Q: The target is a type I restriction modification DNA specificity domain-containing protein from Mobiluncus, or possibly one domain of it. Its sequence is: MINLVSGRDMEPSQYSSTKQGIPYITGASNFDDGKILINRWTQQPSVVAKRGELLLTCKGTIGDMAILDEEEAHIARQIMAVSAKHGNLDFIKFLLSYSISKLKSAAKSMIPGISRETVINLEFPLAPDGEQKRIADKLDELIPLVRELAQL

The starting design, a 63-residue minibinder, is: MTFYEKLEILHGQASSVLTALRAARKAGDKKAEAILEKQGRALVRRVQRTADEYEAQPNGSYN

This is the structural model for those sequences.
């Protein structure tokens, strides 16, 4: 269903706050409301995610997700890059988000991280490809309303 | 009814509740506000149940 790449940390000498090379994405501080914020760059990338892949925080703050809109980025140890073998990645994003939220709610205490094996072994019923896009588009409309209703 | 169709219904209901709640608040109608807030919370639970039911389906048996 999915391919998964685990990130690798860089040494401080390998990155900077100056925009040279490709983005270096380290953790939850790079995620804001489903968007990726970039504050570090590297000219020595080794574990690279590509535009259109889903980035997921898997250690520390868990379950932040965003689709990478930069051409490339080096991802750190807290980050997994998810690509779809089959199906619509926006649809898969919602399924992963829901499944991770359930795992966190079922735990009686904070969980320290989510393993690669846990993510790969999540089972999802697959809708037909066209249906997956319709579902994802509808969820984009519905979820903000549900969040607003949940604050009542 | 398919998962998509269920989501369409929930979306319409969520929109309707929020629109009515904003109007009740503008009018100062505290009785209507309370009813709509209760309906909103119930709707959040229905969305959650709908998602749970979808995920519980066996692989390859989409509806």
């Amino acid at each position: 269903m999915i391919n998964l790449v685990s990130g690798r940390d860089m040494e401080p000498s390998q990155y900077s706050s100056t925009k040279q090379g490709i983005p270096y994405i380290t953790g939850a501080s790079n995620f804001d409301d489903g968007k990726i914020l970039i504050n570090r760059w590297t000219q020595q990338p080794s574990v690279v995610a590509k535009r259109g892949e889903l980035l997921l925080t898997c250690k520390g703050t868990i379950g932040d997700m965003a689709i990478l809109d930069e051409e490339e980025a080096h991802i750190a140890r807290q980050i997994m890059a998810v690509s779809a073998k089959h199906g619509n990645l926006d649809f898969i994003k919602f399924l992963l988000s829901y499944s991770i939220s359930k795992l966190k709610s079922a735990a009686k205490s904070m969980i320290p991280g989510i393993s690669r094996e846990t993510v790969i072994n999540l089972e999802f019923p697959l809708a037909p490809d066209g249906e997956q896009k319709r579902i994802a588009d509808k969820l984009d409309e519905l979820i903000p309303l549900v969040r607003e209703l949940a604050q009542l | 009814m398919t998962f998509y169709e269920k989501l369409e219904i929930l979306h319409g209901q969520a929109s309707s509740v929020l629109t009515a709640l904003r109007a009740a608040r503008k009018a100062g109608d505290k009785k209507a506000e309370a009813i709509l807030e209760k309906q909103g919370r119930a709707l959040v639970r229905r969305v959650q149940r709908t998602a749970d039911e979808y995920e519980a389906q066996p692989n390859g048996s989409y509806n």

Where do they meet?

A: The binder's first helix lies along a largely hydrophobic target surface running from Ile135 to Leu152. Its second helix reaches the target's Tyr98, Lys102 and Pro125, and its tail loop rests near Ala127 and Glu131. All structures and outcomes here are model predictions, with no binding measured.

Q: The first step combines L7Y, L18Y, R22Y and V47I. What happens?

A: The combination is computed to be strongly unfavorable, and no reliable pose emerges. In the starting design, Leu7, Leu18 and Val47 rest on the target's Leu139, Leu145 and Val146 respectively, while Arg22 pairs with its Glu148. Tyrosine cannot keep that salt bridge, and larger side chains may crowd the helices, but no single mutation can be blamed.

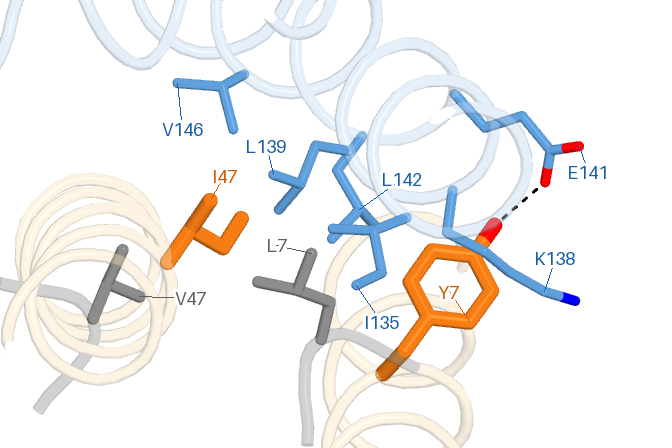
L7Y and V47I near the target's Leu139, Leu142 and Val146, with old side chains gray, new ones orange and target residues blue. Throughout, dashed lines are the polar contacts of just the one model drawn; the description keeps to bonds found in a majority of the models.

Q: What about L7I, E8V, E55D and Y62F?

A: Predicted binding is essentially unchanged, so the start remains the running best. The binder's tail moves: Phe62 leaves the target's Glu131, to which tyrosine hydrogen-bonded, for a hydrophobic patch including Ile2, Leu96 and Phe124, and makes backbone hydrogen bonds there. Ile7 and Val8 both touch target Lys138. Asp55 keeps the salt bridge to target Lys102 but drops the hydrogen bond to Ser99. Gains and losses may cancel.

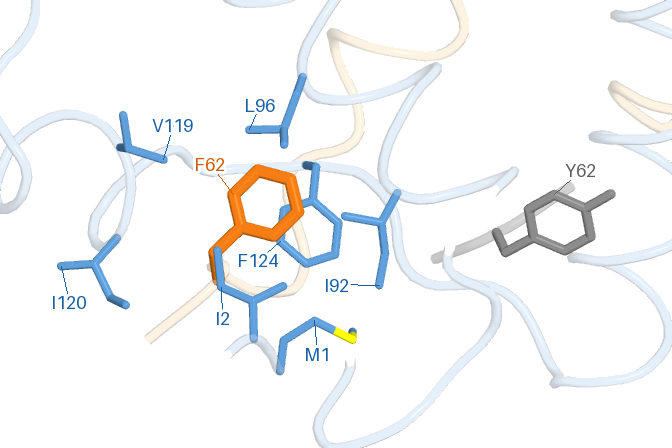
Y62F beside the target's Ile2, Leu96 and Phe124, with the old binder laid onto the new pose.

Q: And L7E with Y62Q?

A: This variant is predicted to bind far more weakly, with no dependable placement on the target. L7E puts a charge where leucine met the target's Leu139, and Y62Q removes the ring that lay on its Pro128 and Ile135. Either loss of hydrophobic surface could be responsible.

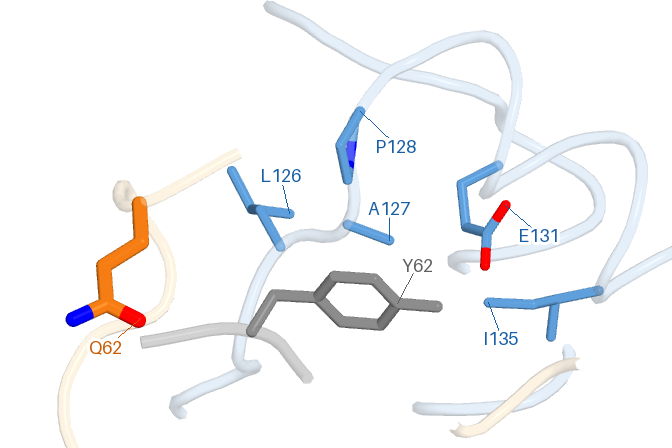
Y62Q near the target's Ala127, Pro128 and Glu131, with the variant laid onto the earlier pose.

Q: How do E55K and Y62L fare?

A: The pair is computed to be favorable and becomes the running best. Leu62 settles on the target's Met1, Ile2, Ile120, Leu122 and Phe124, a patch suited to an oily side chain, and its backbone hydrogen-bonds there. Lys55 gives up glutamate's bonds to target Ser99 and Lys102, but reaches Phe124 and the backbone of Glu123. The binder's Tyr54 loses its hydrogen bond to target Pro125. The newly anchored tail may outweigh these losses, though the two mutations cannot be separated.

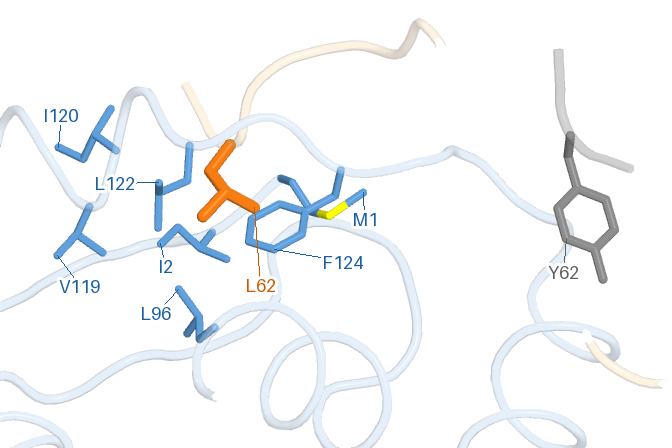
Y62L among the target's Met1, Ile2, Ile120 and Phe124, with the old binder laid onto the new pose.

Q: What do L18V and L21S do to that design?

A: They are predicted to make it bind more weakly. Val18 still touches the target's Leu145 and Leu149 but no longer reaches Glu148. Ser21 stays against target Leu152, offering a small polar group in place of leucine. Both probably bury less hydrophobic surface, and some tail contacts also disappear.

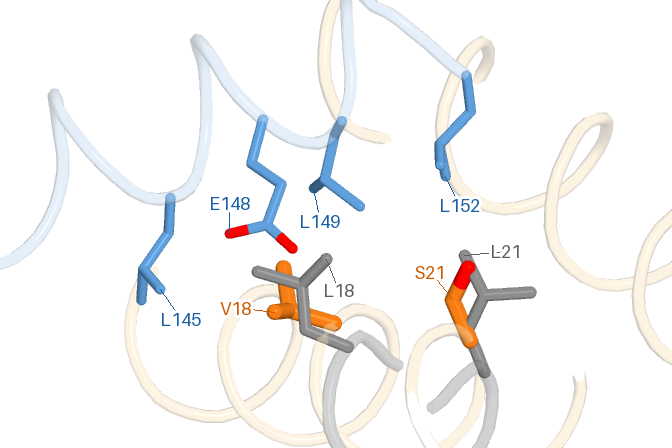
L18V and L21S facing the target's Leu145, Glu148, Leu149 and Leu152.

Q: Next come D52I and N63S.

A: That step is computed to be very unfavorable. The binder's Asp52 hydrogen-bonded to target Tyr98 and formed a salt bridge with Lys102, neither of which an isoleucine side chain can do. Asn63 held target Ile120 through packing and a backbone hydrogen bond. Neither replacement keeps a stable contact, so two anchors go at once.

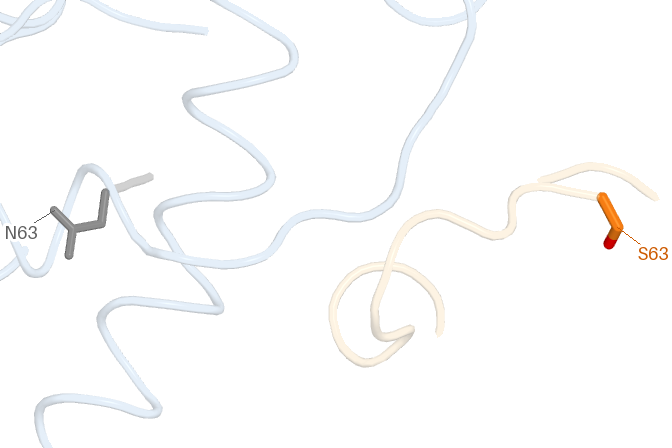
N63S with the old binder laid onto the new pose and no target residue near enough to draw.

Q: What is the effect of H11Y, A14M, Y54F and K55F?

A: The design is predicted to bind more tightly, and all four are carried forward in the running best. Alanine at 14 touched only the target's Leu145, whereas Met14 also reaches Leu142, Val146 and Leu149. Tyr11 trades histidine's hydrogen bond to target Lys138 for contact with Leu145. Phe55 loses lysine's hydrogen bond but adds target Leu95 and Pro125, while Phe54 stays on Phe91 and Pro125. Broader hydrophobic coverage is a plausible reason for the joint gain.

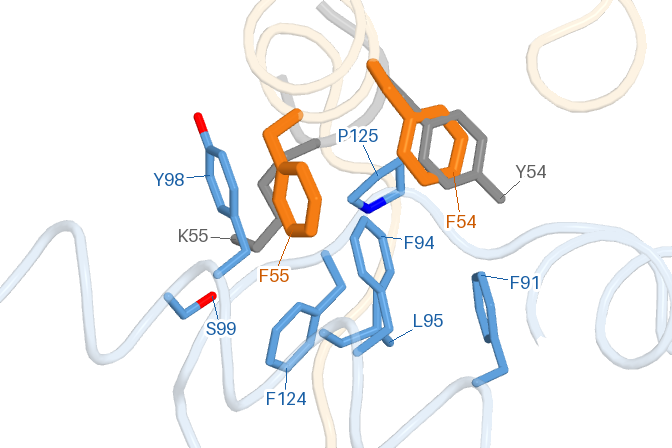
K55F and Y54F against the target's Phe91, Leu95, Tyr98, Phe124 and Pro125.

Q: Suppose M14W and E37W are added?

A: The computed effect is sharply unfavorable. Trp14 meets the same target residues as methionine, and Trp37 only grazes Leu152, which glutamate lay against. The binder's Leu7 loses target Leu142, and its Val44 loses Leu149. The rigid rings may push neighboring side chains away, though the contacts hardly explain so large a drop.

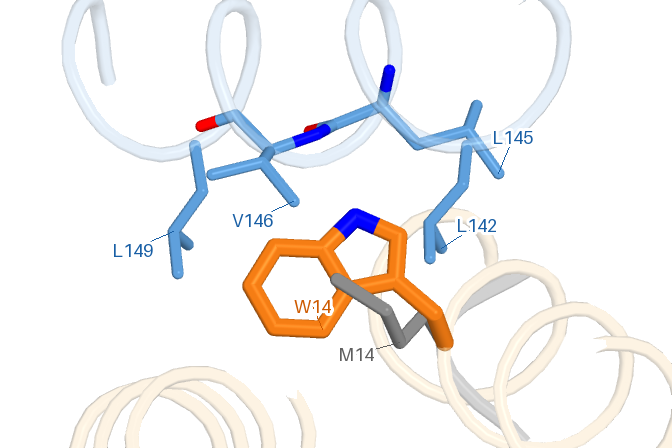
M14W against the target's Leu142, Leu145, Val146 and Leu149.

Q: What follows from F3H, L18Q, Q48N and S61G?

A: Much weaker binding is predicted, and the pose is too uncertain to read. The binder's Phe3 covered target Ile135, and its Leu18 covered Leu145 and Leu149, so polar replacements seem poorly matched. Gln48 and Ser61 made only glancing contacts, although glycine could loosen the tail.

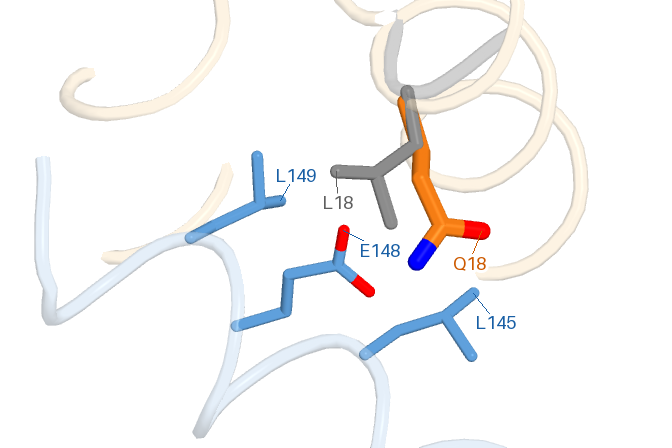
L18Q near the target's Leu145, Glu148 and Leu149, with the variant laid onto the earlier pose.

Q: And V17L together with L62E?

A: These are computed to be unfavorable. Position 17 only brushes the target's Leu149 with either side chain. Glu62 finds no lasting contact where leucine sat on target Ile2, Leu96 and Phe124, and the binder's Gly60 and Asn63 lose their backbone hydrogen bonds. A charge on that hydrophobic patch probably releases the tail.

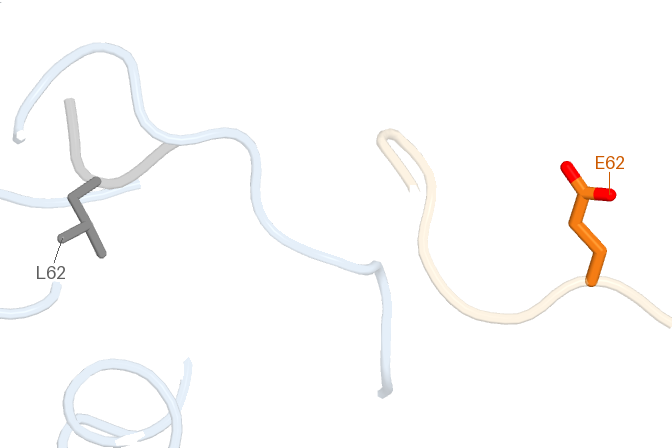
L62E with the old binder laid onto the new pose and no target residue close enough to show.

Q: How about F54M and F55M?

A: The variant is predicted to bind more weakly than the running best. Met54 touches the target's Phe94 but leaves Phe91 and Pro125, where the ring sat. Met55 keeps target Leu95, Tyr98 and Pro125 but loses Phe124, and the tail shifts toward Ala127. This step alone cannot show which ring is missed.

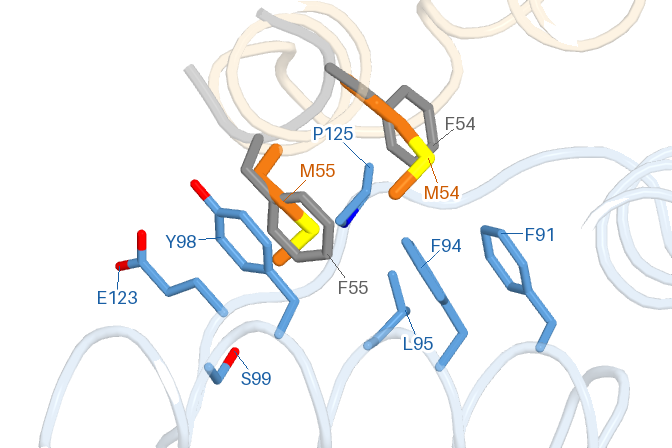
F55M and F54M near the target's Phe91, Phe94, Leu95, Tyr98 and Pro125.

Q: What happens with L10F and L62Y?

A: The change is computed to be unfavorable. Position 10 stays at the fringe of the target's Leu142. Tyr62 abandons the Ile2 patch and hydrogen-bonds to target Glu131, as in the starting design. Its hydroxyl may favor that site, at the cost of the backbone bonds Leu62 made.

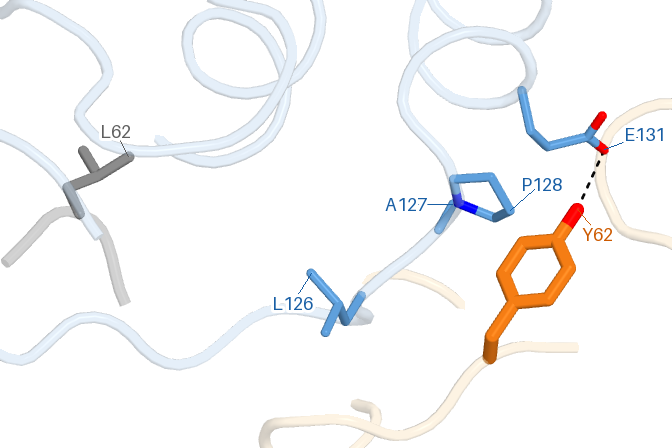
L62Y beside the target's Leu126, Ala127 and Glu131, with the old binder laid onto the new pose.

Q: Do Y4L and N59S make a difference?

A: Predicted binding stays about level, and neither is kept. Leu4 retains the target's Arg134 and Ile135 but loses Lys138. Ser59 lies against target Glu123 and Phe124, without asparagine's hydrogen bonds to the Phe124 and Leu126 backbones. Both positions appear to tolerate some change.

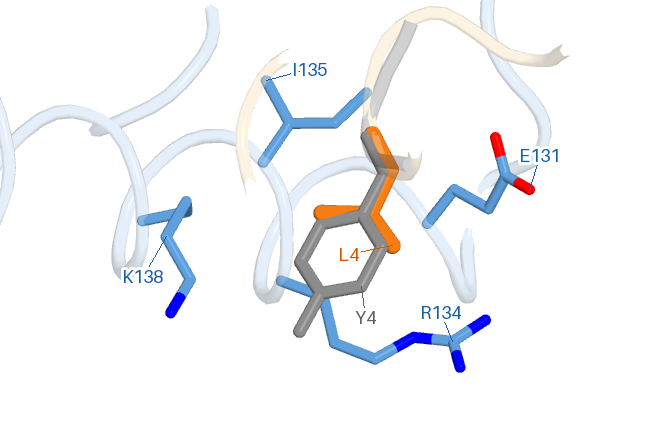
Y4L near the target's Arg134, Ile135 and Lys138.

Q: What about F54Y with F55M?

A: This design is predicted to bind more tightly and takes over as the running best. Tyr54 keeps the ring on the target's Phe91 and Pro125, adds Phe94, and hydrogen-bonds to the Pro125 backbone. Met55 keeps phenylalanine's contacts and also reaches Phe94. The earlier variant with two methionines differs only at 54, so tyrosine is favored over methionine there, probably for its ring and hydroxyl.

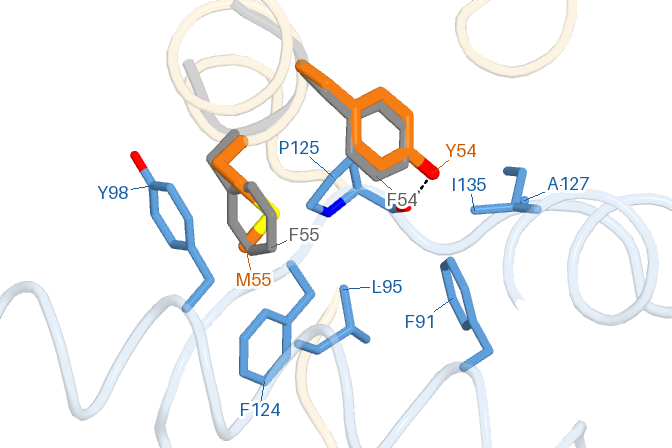
F55M and F54Y against the target's Phe91, Leu95, Tyr98, Phe124 and Pro125.

Q: And G40W with D52Y?

A: They are computed to be highly unfavorable, leaving no trustworthy pose. The binder's Gly40 sits just off target Leu149, where tryptophan may not fit. Tyr52 cannot replace aspartate's salt bridge to target Lys102. Both replacements of Asp52 accompany large predicted losses, though neither comes alone.

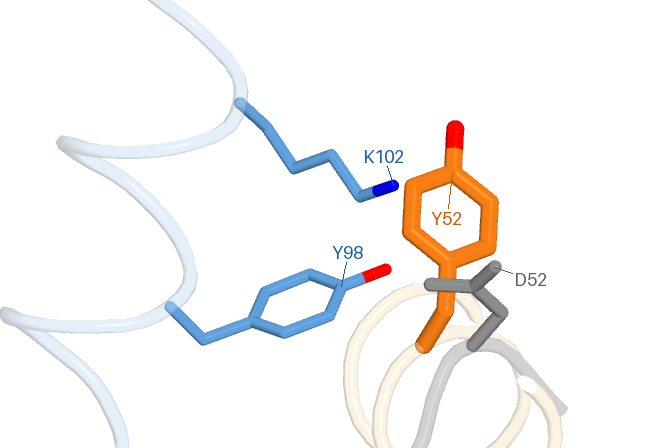
D52Y near the target's Tyr98 and Lys102, with the variant laid onto the earlier pose.

Q: What do L7F and E8L bring?

A: The binder is predicted to bind much more weakly. Phe7 keeps the target's Leu139 and Leu142 and swaps Lys138 for Ile135, while Leu8 leans on Lys138, which glutamate only skimmed. However, the binder's Phe3 and Tyr4 lose target Ile135, and its Met14 loses Leu142. The ring may wedge the first helix out of position.

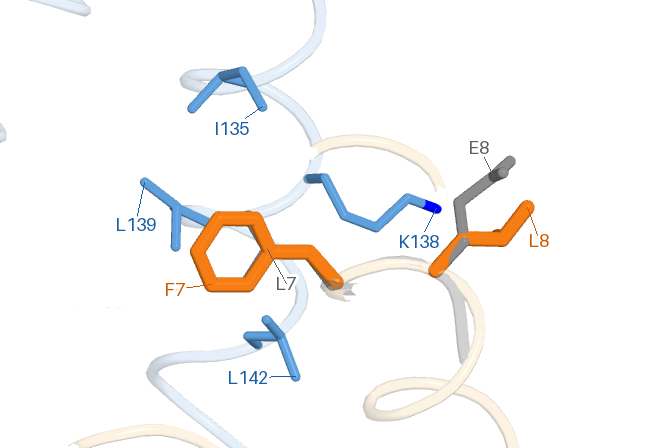
L7F and E8L facing the target's Ile135, Lys138, Leu139 and Leu142.

Q: Which design is best overall?

A: The one reached with F54Y and F55M. Relative to the start it carries H11Y, A14M, E55M and Y62L, and it is predicted to bind far more tightly, with a confidently modelled interface. Its sequence is: MTFYEKLEILYGQMSSVLTALRAARKAGDKKAEAILEKQGRALVRRVQRTADEYMAQPNGSLN

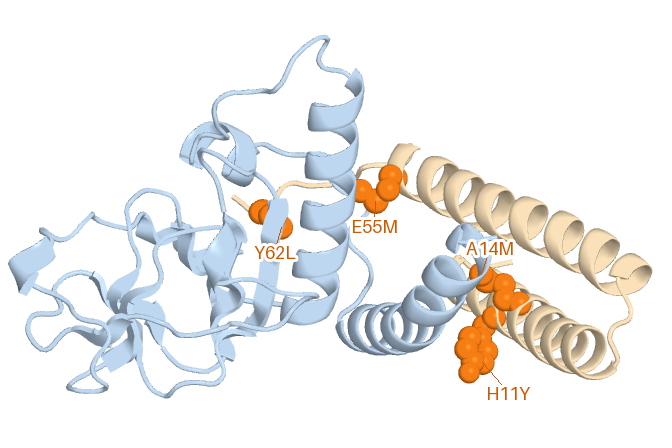
The final complex, with the target pale blue, the binder pale orange and side chains that differ from the start as orange spheres.

Q: What does this target want from a binder?

A: The predictions favor hydrophobic side chains of fitting size along the target's Ile135 to Leu152 surface: Phe3, Leu7, Tyr11, Met14, Leu18 and Leu21 on the binder, with Arg22 pairing with target Glu148. On the second helix, they favor Asp52 for the target's Tyr98 and Lys102, Tyr54 for Phe91 and the Pro125 backbone, and a hydrophobic residue such as Met55 against Leu95, Tyr98 and Phe124. In the tail, Leu62 suits the target's Ile2 patch, with backbone hydrogen bonds around it.

The predictions disfavor aromatic rings at binder position 7, tryptophan at 14, 37 or 40, polar groups at 3, 7, 18, 21 or 62, and the loss of Asp52. These mutations all come in combinations, so each warning is an inference.